# Antibody Fv substitutions against SdhE

The target was FAD assembly factor SdhE from Gammaproteobacteria.

Target sequence: MSRLRWRCRRGMRELDLLLEHFLAGGYGALDDAGRKRFEELLGEQDDILFGWFYQGEMPADAEMARLVEQIRNDFGLSR

Starting Fv, with heavy chain (HC) and light chain (LC) each numbered sequentially: VH: EVQLQQSGPVLVKPGASVKISCKASGYDVTDDIMHWVRQSNGKSLEWIGRINFYDGKTSYKHNFKDKASLTVDKSSSTAYMELHSLTSEDSAVYYCARHFGDYWGQGTTLTVSS VL: QAVVTQESALTTSPGETVTLTCRSSTGAITESHFANWVQEKPDHLFTGLIAGTRIRFPGVPARFSGSLIGDKAALTITGAQTEDEAIYFCALSNGYKDVFGGGTKLTVL

Folding the sequences together gives this model.
């Protein structure tokens, strides 16, 4: 958890608050595969994550796309 | 309870440098990013820059990159802003604020006068 | 550089609903601008209210809400209180940088 919180803090408020909000909320409901996918998501570049969460861009992988939408919905972003 | 305690007011002559401190307490600063903001007499707030406590990485507003130098000391949970080559236009109240802006320091009044 | 514009002053009465707005010179404010709202009370007492358009910080009264209305960010106080008399700043994020508006002085009479 503490290492995971550290990886969520990227220096961009737009990403940092959204990821911390998810870590305190919907993250706990993820199964092992979902948690591993979240760690994979944290491995992406900030520009890519910003595009996914804020610019309507979609991951190619369908399971990653579902996770991105779950994180967006948890934060209360509109489509 | 979260607190950001800043160093006291400073009066200096033009050309001087000063170092303002911001000591954080009531939470773990390790993952925090400290922002610095000033408010000149009767003016809007002006964002100066930010620094990451974890790795010391900084980002500055363009017009402040030669004016301000941000550092942190993790062991004392303290952020510092050094201001260089001061002029009367730098007279303002300077604030530190946590990354998300929920808590702010009490402000440090800087007066640059000849 | 973006210029962030707010009403300079607004007056309301206790119990009324008032909306403060925030506009960007570069175009419509969206979720990606990460609008924040900060309250300044007398003696330079700054407190954060809202981050990321609408997320209230813990301890902030429920009467404060944030939203996007048209091309602007908005702070709405539903049922204004006399203690809400303050200056309210919006700030927009642009990557790692912030740009503040000029602040709105709210008077509650």
């Amino acid at each position: 958890m503490s290492r995971l919180r550290w990886r969520c803090r990227r220096g961009m408020r737009e990403l940092d608050l959204l990821l911390e909000h998810f870590l305190a909320g919907g993250y706990g409901a993820l199964d092992d595969a979902g948690r591993k996918r979240f760690e994979e998501l944290l491995g992406e570049q900030d520009d890519i994550l910003f595009g996914w969460f804020y610019q309507g861009e979609m991951p190619a992988d369908a399971e990653m796309a579902r996770l991105v939408e779950q994180i967006r919905n948890d934060f209360g972003l509109s489509r | 309870e979260v607190q950001l305690q800043q160093s006291g007011p400073v009066l200096v002559k033009p050309g001087a440098s000063v170092k303002i401190s911001c000591k954080a307490s009531g939470y773990d600063v390790t993952d925090d990013i400290m922002h610095w903001v000033r408010q000149s007499n009767g003016k809007s707030l002006e964002w100066i820059g930010r620094i990451n406590f974890y790795d010391g990485k900084t980002s500055y507003k363009h017009n402040f990159k030669d004016k301000a130098s941000l550092t942190v000391d993790k062991s004392s949970s303290t952020a510092y802003m050094e201001l260089h080559s001061l002029t009367s236009e730098d007279s303002a109240v300077y604030y530190c604020a946590r990354h998300f802006g929920d808590y702010w320091g009490q402000g440090t009044t800087l007066t640059v006068s000849s | 550089q973006a210029v962030v514009t707010q009403e300079s002053a607004l007056t309301t009465s206790p119990g009324e609903t008032v909306t403060l707005t925030c506009r960007s010179s570069t175009g419509a404010i969206t979720e990606s601008h990460f609008a924040n709202w900060v309250q300044e009370k007398p003696d330079h007492l700054f407190t954060g209210l809202i981050a990321g358009t609408r997320i209230r910080f813990p301890g902030v009264p429920a009467r404060f809400s944030g939203s996007l209305i048209g091309d602007k960010a908005a702070l709405t106080i539903t049922g204004a209180q006399t203690e809400d008399e303050a200056i309210y700043f919006c700030a927009l994020s642009n990557g790692y940088k912030d740009v503040f508006g000029g602040g709105t002085k709210l008077t509650v009479l």

All structures and binding effects here were computed, not measured.

## 1. HC R50H

HC R50, in CDR-H2, rested against target G11. All told, the R50H variant was predicted to bind more strongly, and it became the incumbent. Histidine hydrogen-bonded to the G11 backbone, while HC H99 lost contact with target R9. A shorter, mostly neutral side chain probably suited this arginine-rich loop.

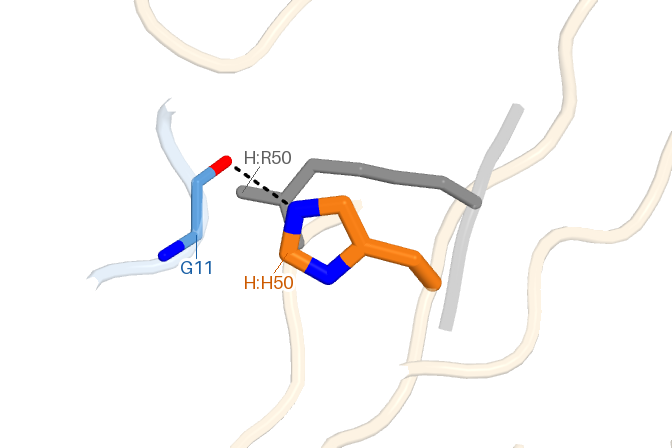
HC R50H beside target G11, with the old side chain gray, the new one orange and target residues blue. Dashes in these pictures mark polar contacts in a single prediction; the text follows the consensus of the predictions, so the two can differ.

## 2. HC R50H background, LC S93R

LC S93, in CDR-L3, only grazed target R13 and E14. S93R was expected to weaken binding greatly and was dropped. No reliable complex emerged, but the long side chain may have lacked room, with repulsion from R13 adding to the cost.

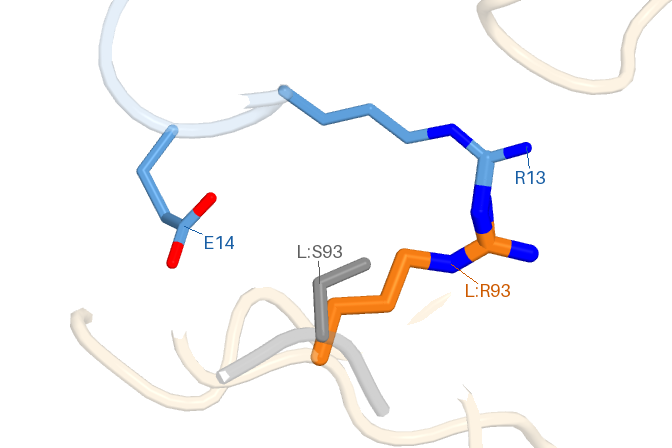
LC S93R with target R13 and E14.

## 3. LC Y96L

LC Y96, in CDR-L3, lay against target G11 and M12 and hydrogen-bonded to target D46. Predicted binding with Y96L worsened, so tyrosine stayed. Leucine kept only the M12 contact, suggesting that both the ring's reach and its hydroxyl mattered.

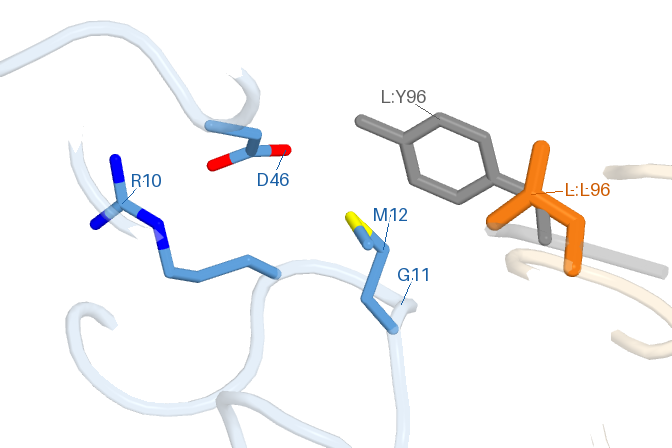
LC Y96L with target R10, G11, M12 and D46.

## 4. HC H99E

HC H99, in CDR-H3, touched target G11, R13 and D16, with a backbone hydrogen bond to R13 and another hydrogen bond to D16. With H99E made, the model had the binder binding worse than the incumbent.

Glutamate kept the backbone bond and formed a salt bridge with target R9, but put negative charge beside D16. Elsewhere, HC D31 lost its salt bridge to target R5, and LC Y96 its hydrogen bond to target D46. Repulsion and these losses probably outweighed the new ion pair.

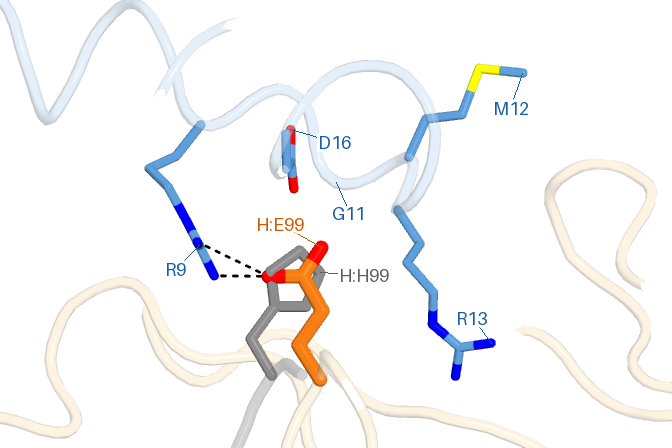
HC H99E with target R9, G11, M12, R13 and D16.

## 5. HC I33R

HC I33, in CDR-H1, leaned on target R9. The binder was changed by I33R, and the predicted result was impairment, so isoleucine stayed. The complex could not be modelled convincingly. Replacing a compact hydrophobic group with a positive charge beside R9 plausibly caused repulsion.

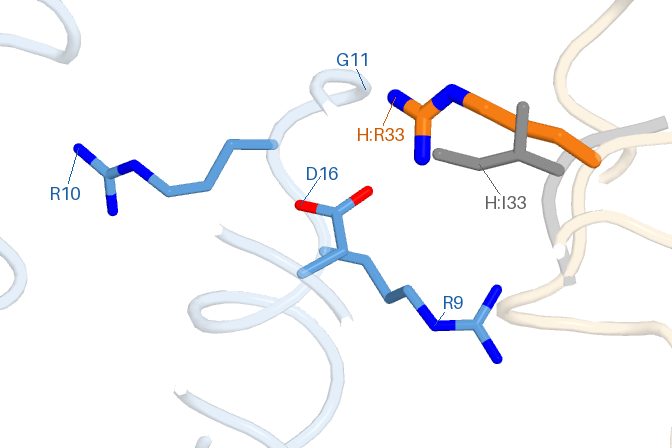
HC I33R with target R9, R10, G11 and D16.

## 6. HC D55M

HC D55, in CDR-H2, sat against target W6 and hydrogen-bonded to it. On taking on D55M, the binder was predicted to engage the target less well than the incumbent. Methionine still touched W6 but lost the hydrogen bond. That loss apparently outweighed gains elsewhere, including a salt bridge from HC D32 to target R9.

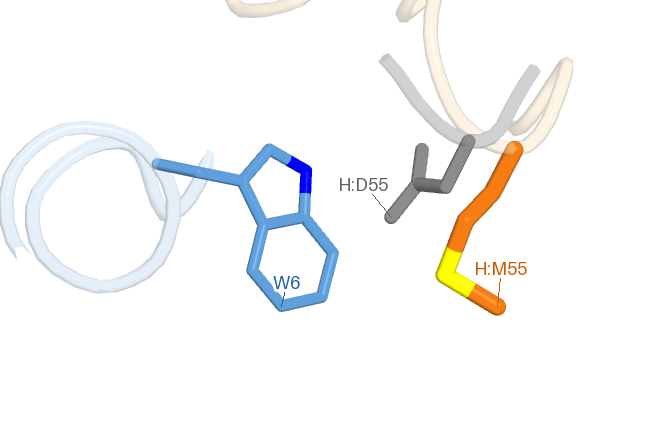
HC D55M with target W6.

## 7. HC H99D

This substitution again replaced the histidine that touched target G11 and bonded to R13 and D16. Overall, the H99D variant was predicted to bind more weakly and was discarded. It gave no trustworthy pose, but both acids had now fared poorly here, consistent with repulsion from D16.

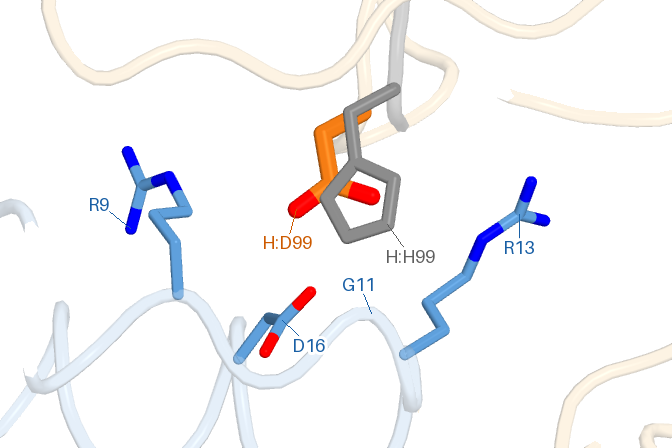
HC H99D with target R9, G11, R13 and D16.

## 8. HC R98P + LC D98N

HC R98, in CDR-H3, only brushed target R13, whereas LC D98, in CDR-L3, formed a salt bridge with it. The pair was expected to weaken binding and was not kept.

Proline remained peripheral, asparagine reduced the salt bridge to a hydrogen bond, and HC H35 lost its hydrogen bond to R13. HC D32 gained a salt bridge to target R9. A looser hold on R13 could explain the result, as could proline reshaping the loop, and the two substitutions were not tested separately.

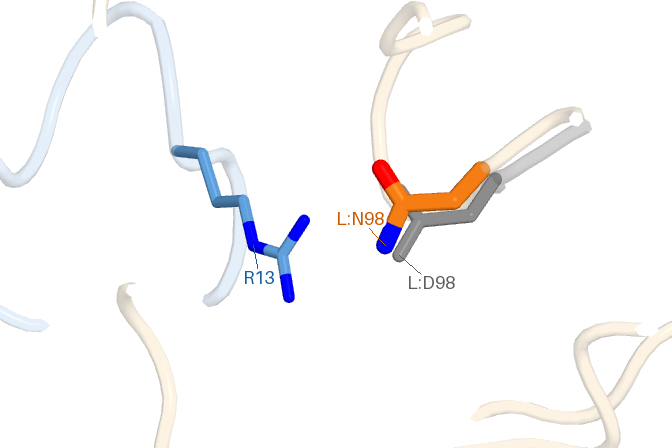
LC D98N with target R13.

## 9. LC S93W

LC S93 still sat at the fringe of target R13 and E14. Computed binding with S93W worsened, and serine stayed. As with arginine, no dependable pose was found. Tryptophan is uncharged, so bulk was the likely shared problem.

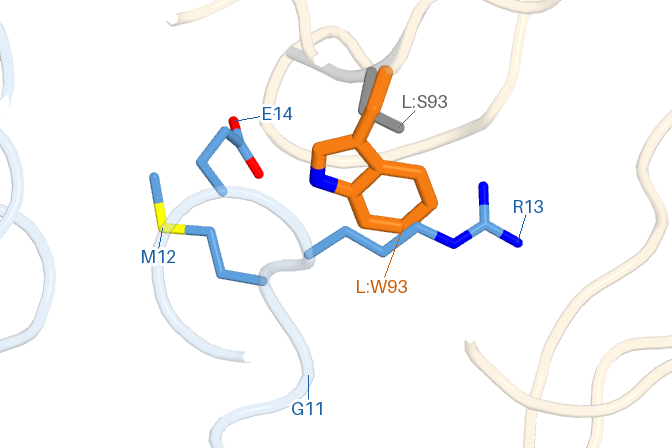
LC S93W with target G11, M12, R13 and E14.

## 10. HC N52V

HC N52, in CDR-H2, made only glancing contact with target W6 and R9. With N52V in place, the binder was predicted to bind worse, so the incumbent stood. There was no reliable pose, and asparagine's sparse contacts did not explain the loss.

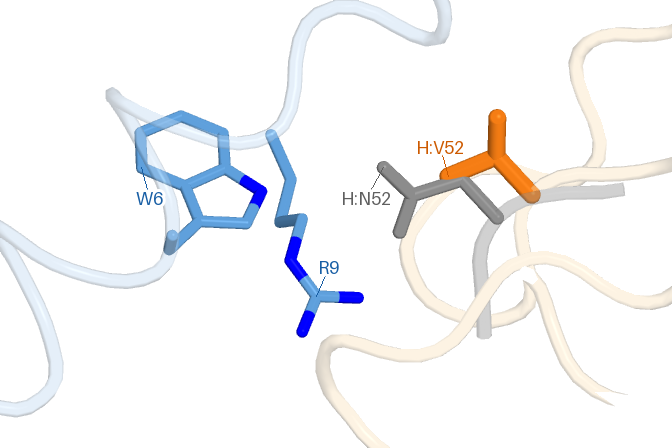
HC N52V with target W6 and R9.

## 11. LC S32T

LC S32, in CDR-L1, nestled against target F50 and Y54. Changing the binder by S32T brought a predicted impairment, and it was dropped. No convincing complex was obtained. Threonine adds just a methyl group, which hinted at little spare room beside these rings.

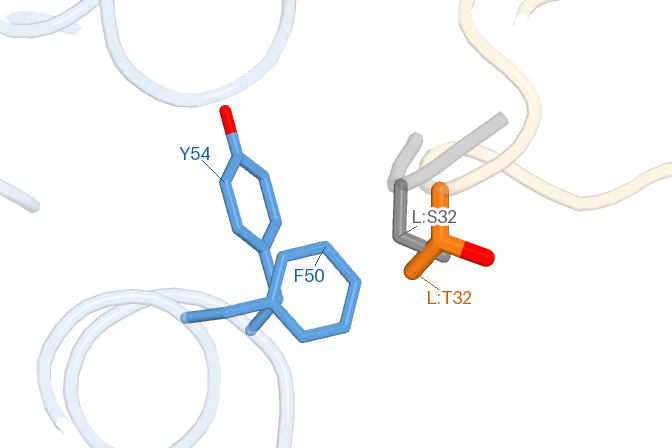
LC S32T with target F50 and Y54.

## 12. LC G95F

LC G95, in CDR-L3, made a backbone hydrogen bond to target E14. Once the binder took on G95F, its modelled engagement was enhanced, making this the incumbent. Phenylalanine preserved that bond and reached target M12, D47 and F50. The ring probably filled space that glycine had left empty, with M12 and F50 as hydrophobic partners.

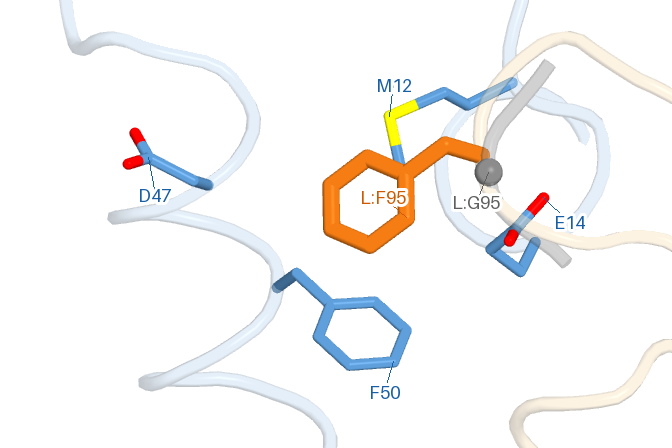
LC G95F with target M12, E14, D47 and F50.

## 13. LC S32G + N94Y

LC S32 contacted target F50 and Y54, while LC N94, in CDR-L3, scarcely reached target E14. Taken together, the S32G + N94Y variant was predicted to bind more strongly, and both substitutions were carried forward.

Glycine largely withdrew from the rings, and tyrosine settled against F50. LC E31 gained contact with target Y54, and LC S93 a hydrogen bond to target R13. Relieved crowding and new aromatic packing were both plausible, but neither substitution could be credited alone.

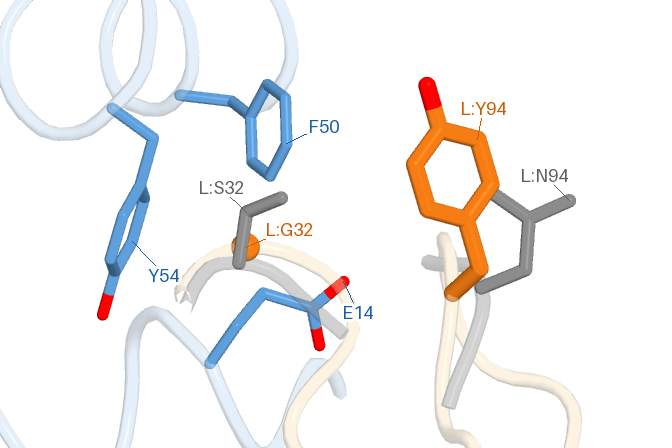
LC S32G + N94Y with target E14, F50 and Y54.

## 14. HC N52F + LC F95G

HC N52 lightly touched target W6 and R9. LC F95 lay against target M12, D47 and F50, with its backbone bonded to E14. The combination was expected to weaken binding, so the incumbent remained.

HC F52 reached target R10 and G11, but LC G95 kept only faint contact with M12 and E14. HC D55 also let go of target W6, and LC S93 lost its bond to target R13. Undoing step 12 probably contributed, though the share due to N52F was unresolved.

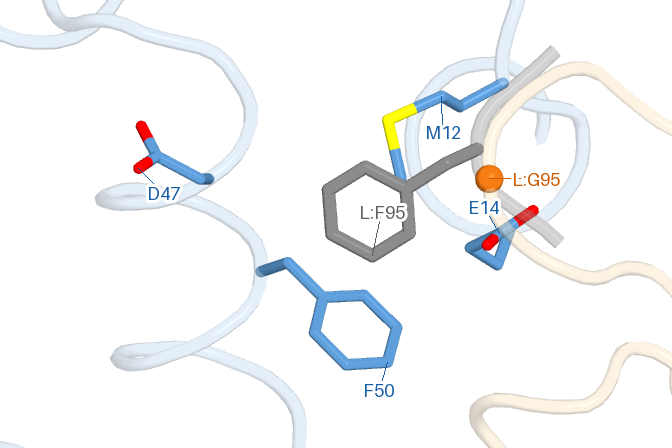
LC F95G with target M12, E14, D47 and F50.

## 15. LC G32P

LC G32 only skimmed target E14, F50 and Y54. Modelled binding with G32P worsened, and glycine stayed. Proline restored packing against F50 and Y54, but LC F95 lost contact with target D47. As with threonine, extra bulk or reduced backbone freedom may have disturbed the fit.

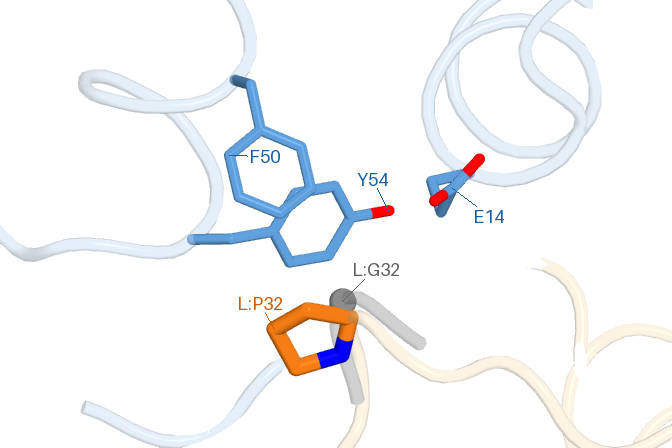
LC G32P with target E14, F50 and Y54.

## 16. HC F100K

HC F100, in CDR-H3, pressed against target R13, D16 and L17. With F100K made, the binder was predicted to bind better, and this became the incumbent.

Lysine itself hardly touched R13 and L17. Elsewhere, LC E31 gained hydrogen bonds to target S78, including its backbone, and LC F34 reached target F75. Contacts were lost from HC H99 to target G11, LC S93 to target R13, and LC Y94 to target F50. Lysine's own contacts did not explain the gain, which may have come from the Fv settling differently.

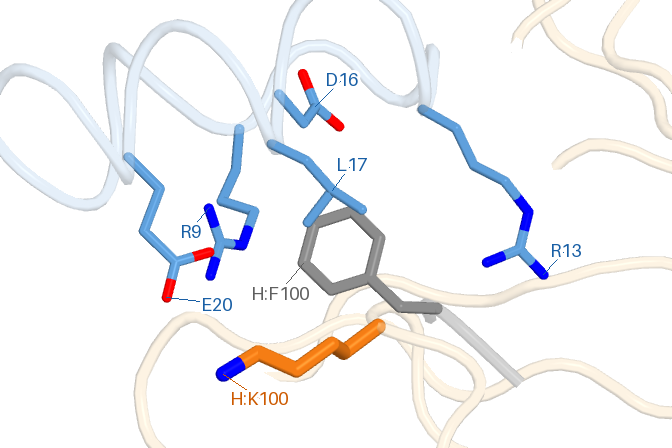
HC F100K with target R9, R13, D16, L17 and E20.

## 17. HC H35W + G101Q

HC H35, in CDR-H1, rested on target R13, which HC G101, in CDR-H3, barely reached. The binder was changed by H35W + G101Q, and the computed effect was impairment, so neither was kept.

Both new side chains met R13, and LC Y94 regained target F50. However, HC H50 lost its bond to target G11, while LC Y96 and LC D98 lost packing on target D46 and R13, respectively. The combined bulk may have displaced these established partners.

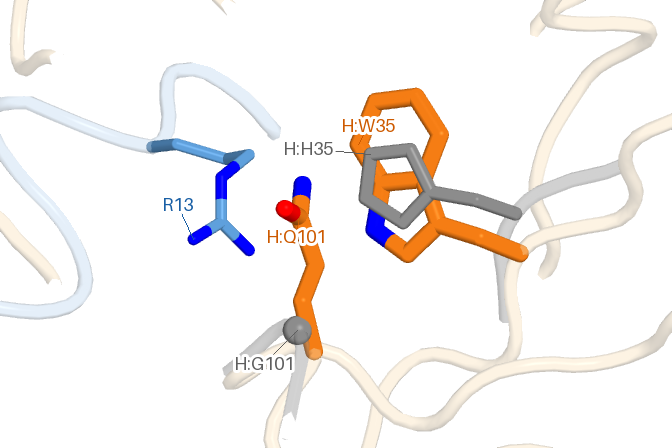
HC H35W + G101Q with target R13.

## What SdhE wants from a binder

The best design came from step 16 and carried HC R50H + F100K and LC S32G + N94Y + G95F. It was predicted to bind far better than the starting Fv, with a confidently modelled interface.

Final sequence: VH: EVQLQQSGPVLVKPGASVKISCKASGYDVTDDIMHWVRQSNGKSLEWIGHINFYDGKTSYKHNFKDKASLTVDKSSSTAYMELHSLTSEDSAVYYCARHKGDYWGQGTTLTVSS VL: QAVVTQESALTTSPGETVTLTCRSSTGAITEGHFANWVQEKPDHLFTGLIAGTRIRFPGVPARFSGSLIGDKAALTITGAQTEDEAIYFCALSYFYKDVFGGGTKLTVL

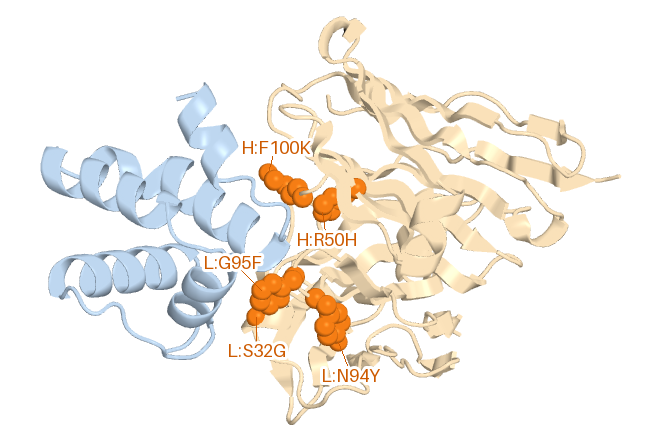
The final complex, with the target pale blue, the binder pale orange and side chains that differ from the start as orange spheres.

The predictions favored a close, largely polar fit along target R9 to D16. That meant compact, hydrophobic HC I33 against R9, HC H50 bonding to the G11 backbone, HC H99 bonding to R13 and D16, and acidic LC D98 pairing with R13. Nearby, HC D31 paired with target R5 and HC D55 hydrogen-bonded to target W6.

Aromatic side chains were favored at LC 95, against target M12 and F50, and at LC 96, where tyrosine also bonded to target D46. LC F34 covered target R13, E14, L17 and F75, and LC E31 bonded to target S78. Lysine was preferred to phenylalanine at HC 100 for unclear reasons, while LC G32 and Y94 were supported only as a pair.

The predictions argued against acids at HC 99, arginine at HC 33, valine at HC 52, bulk at LC 93, and threonine or proline at LC 32. They also disfavored trading the hydrogen bonds of HC D55 or LC Y96 for hydrophobic contact alone.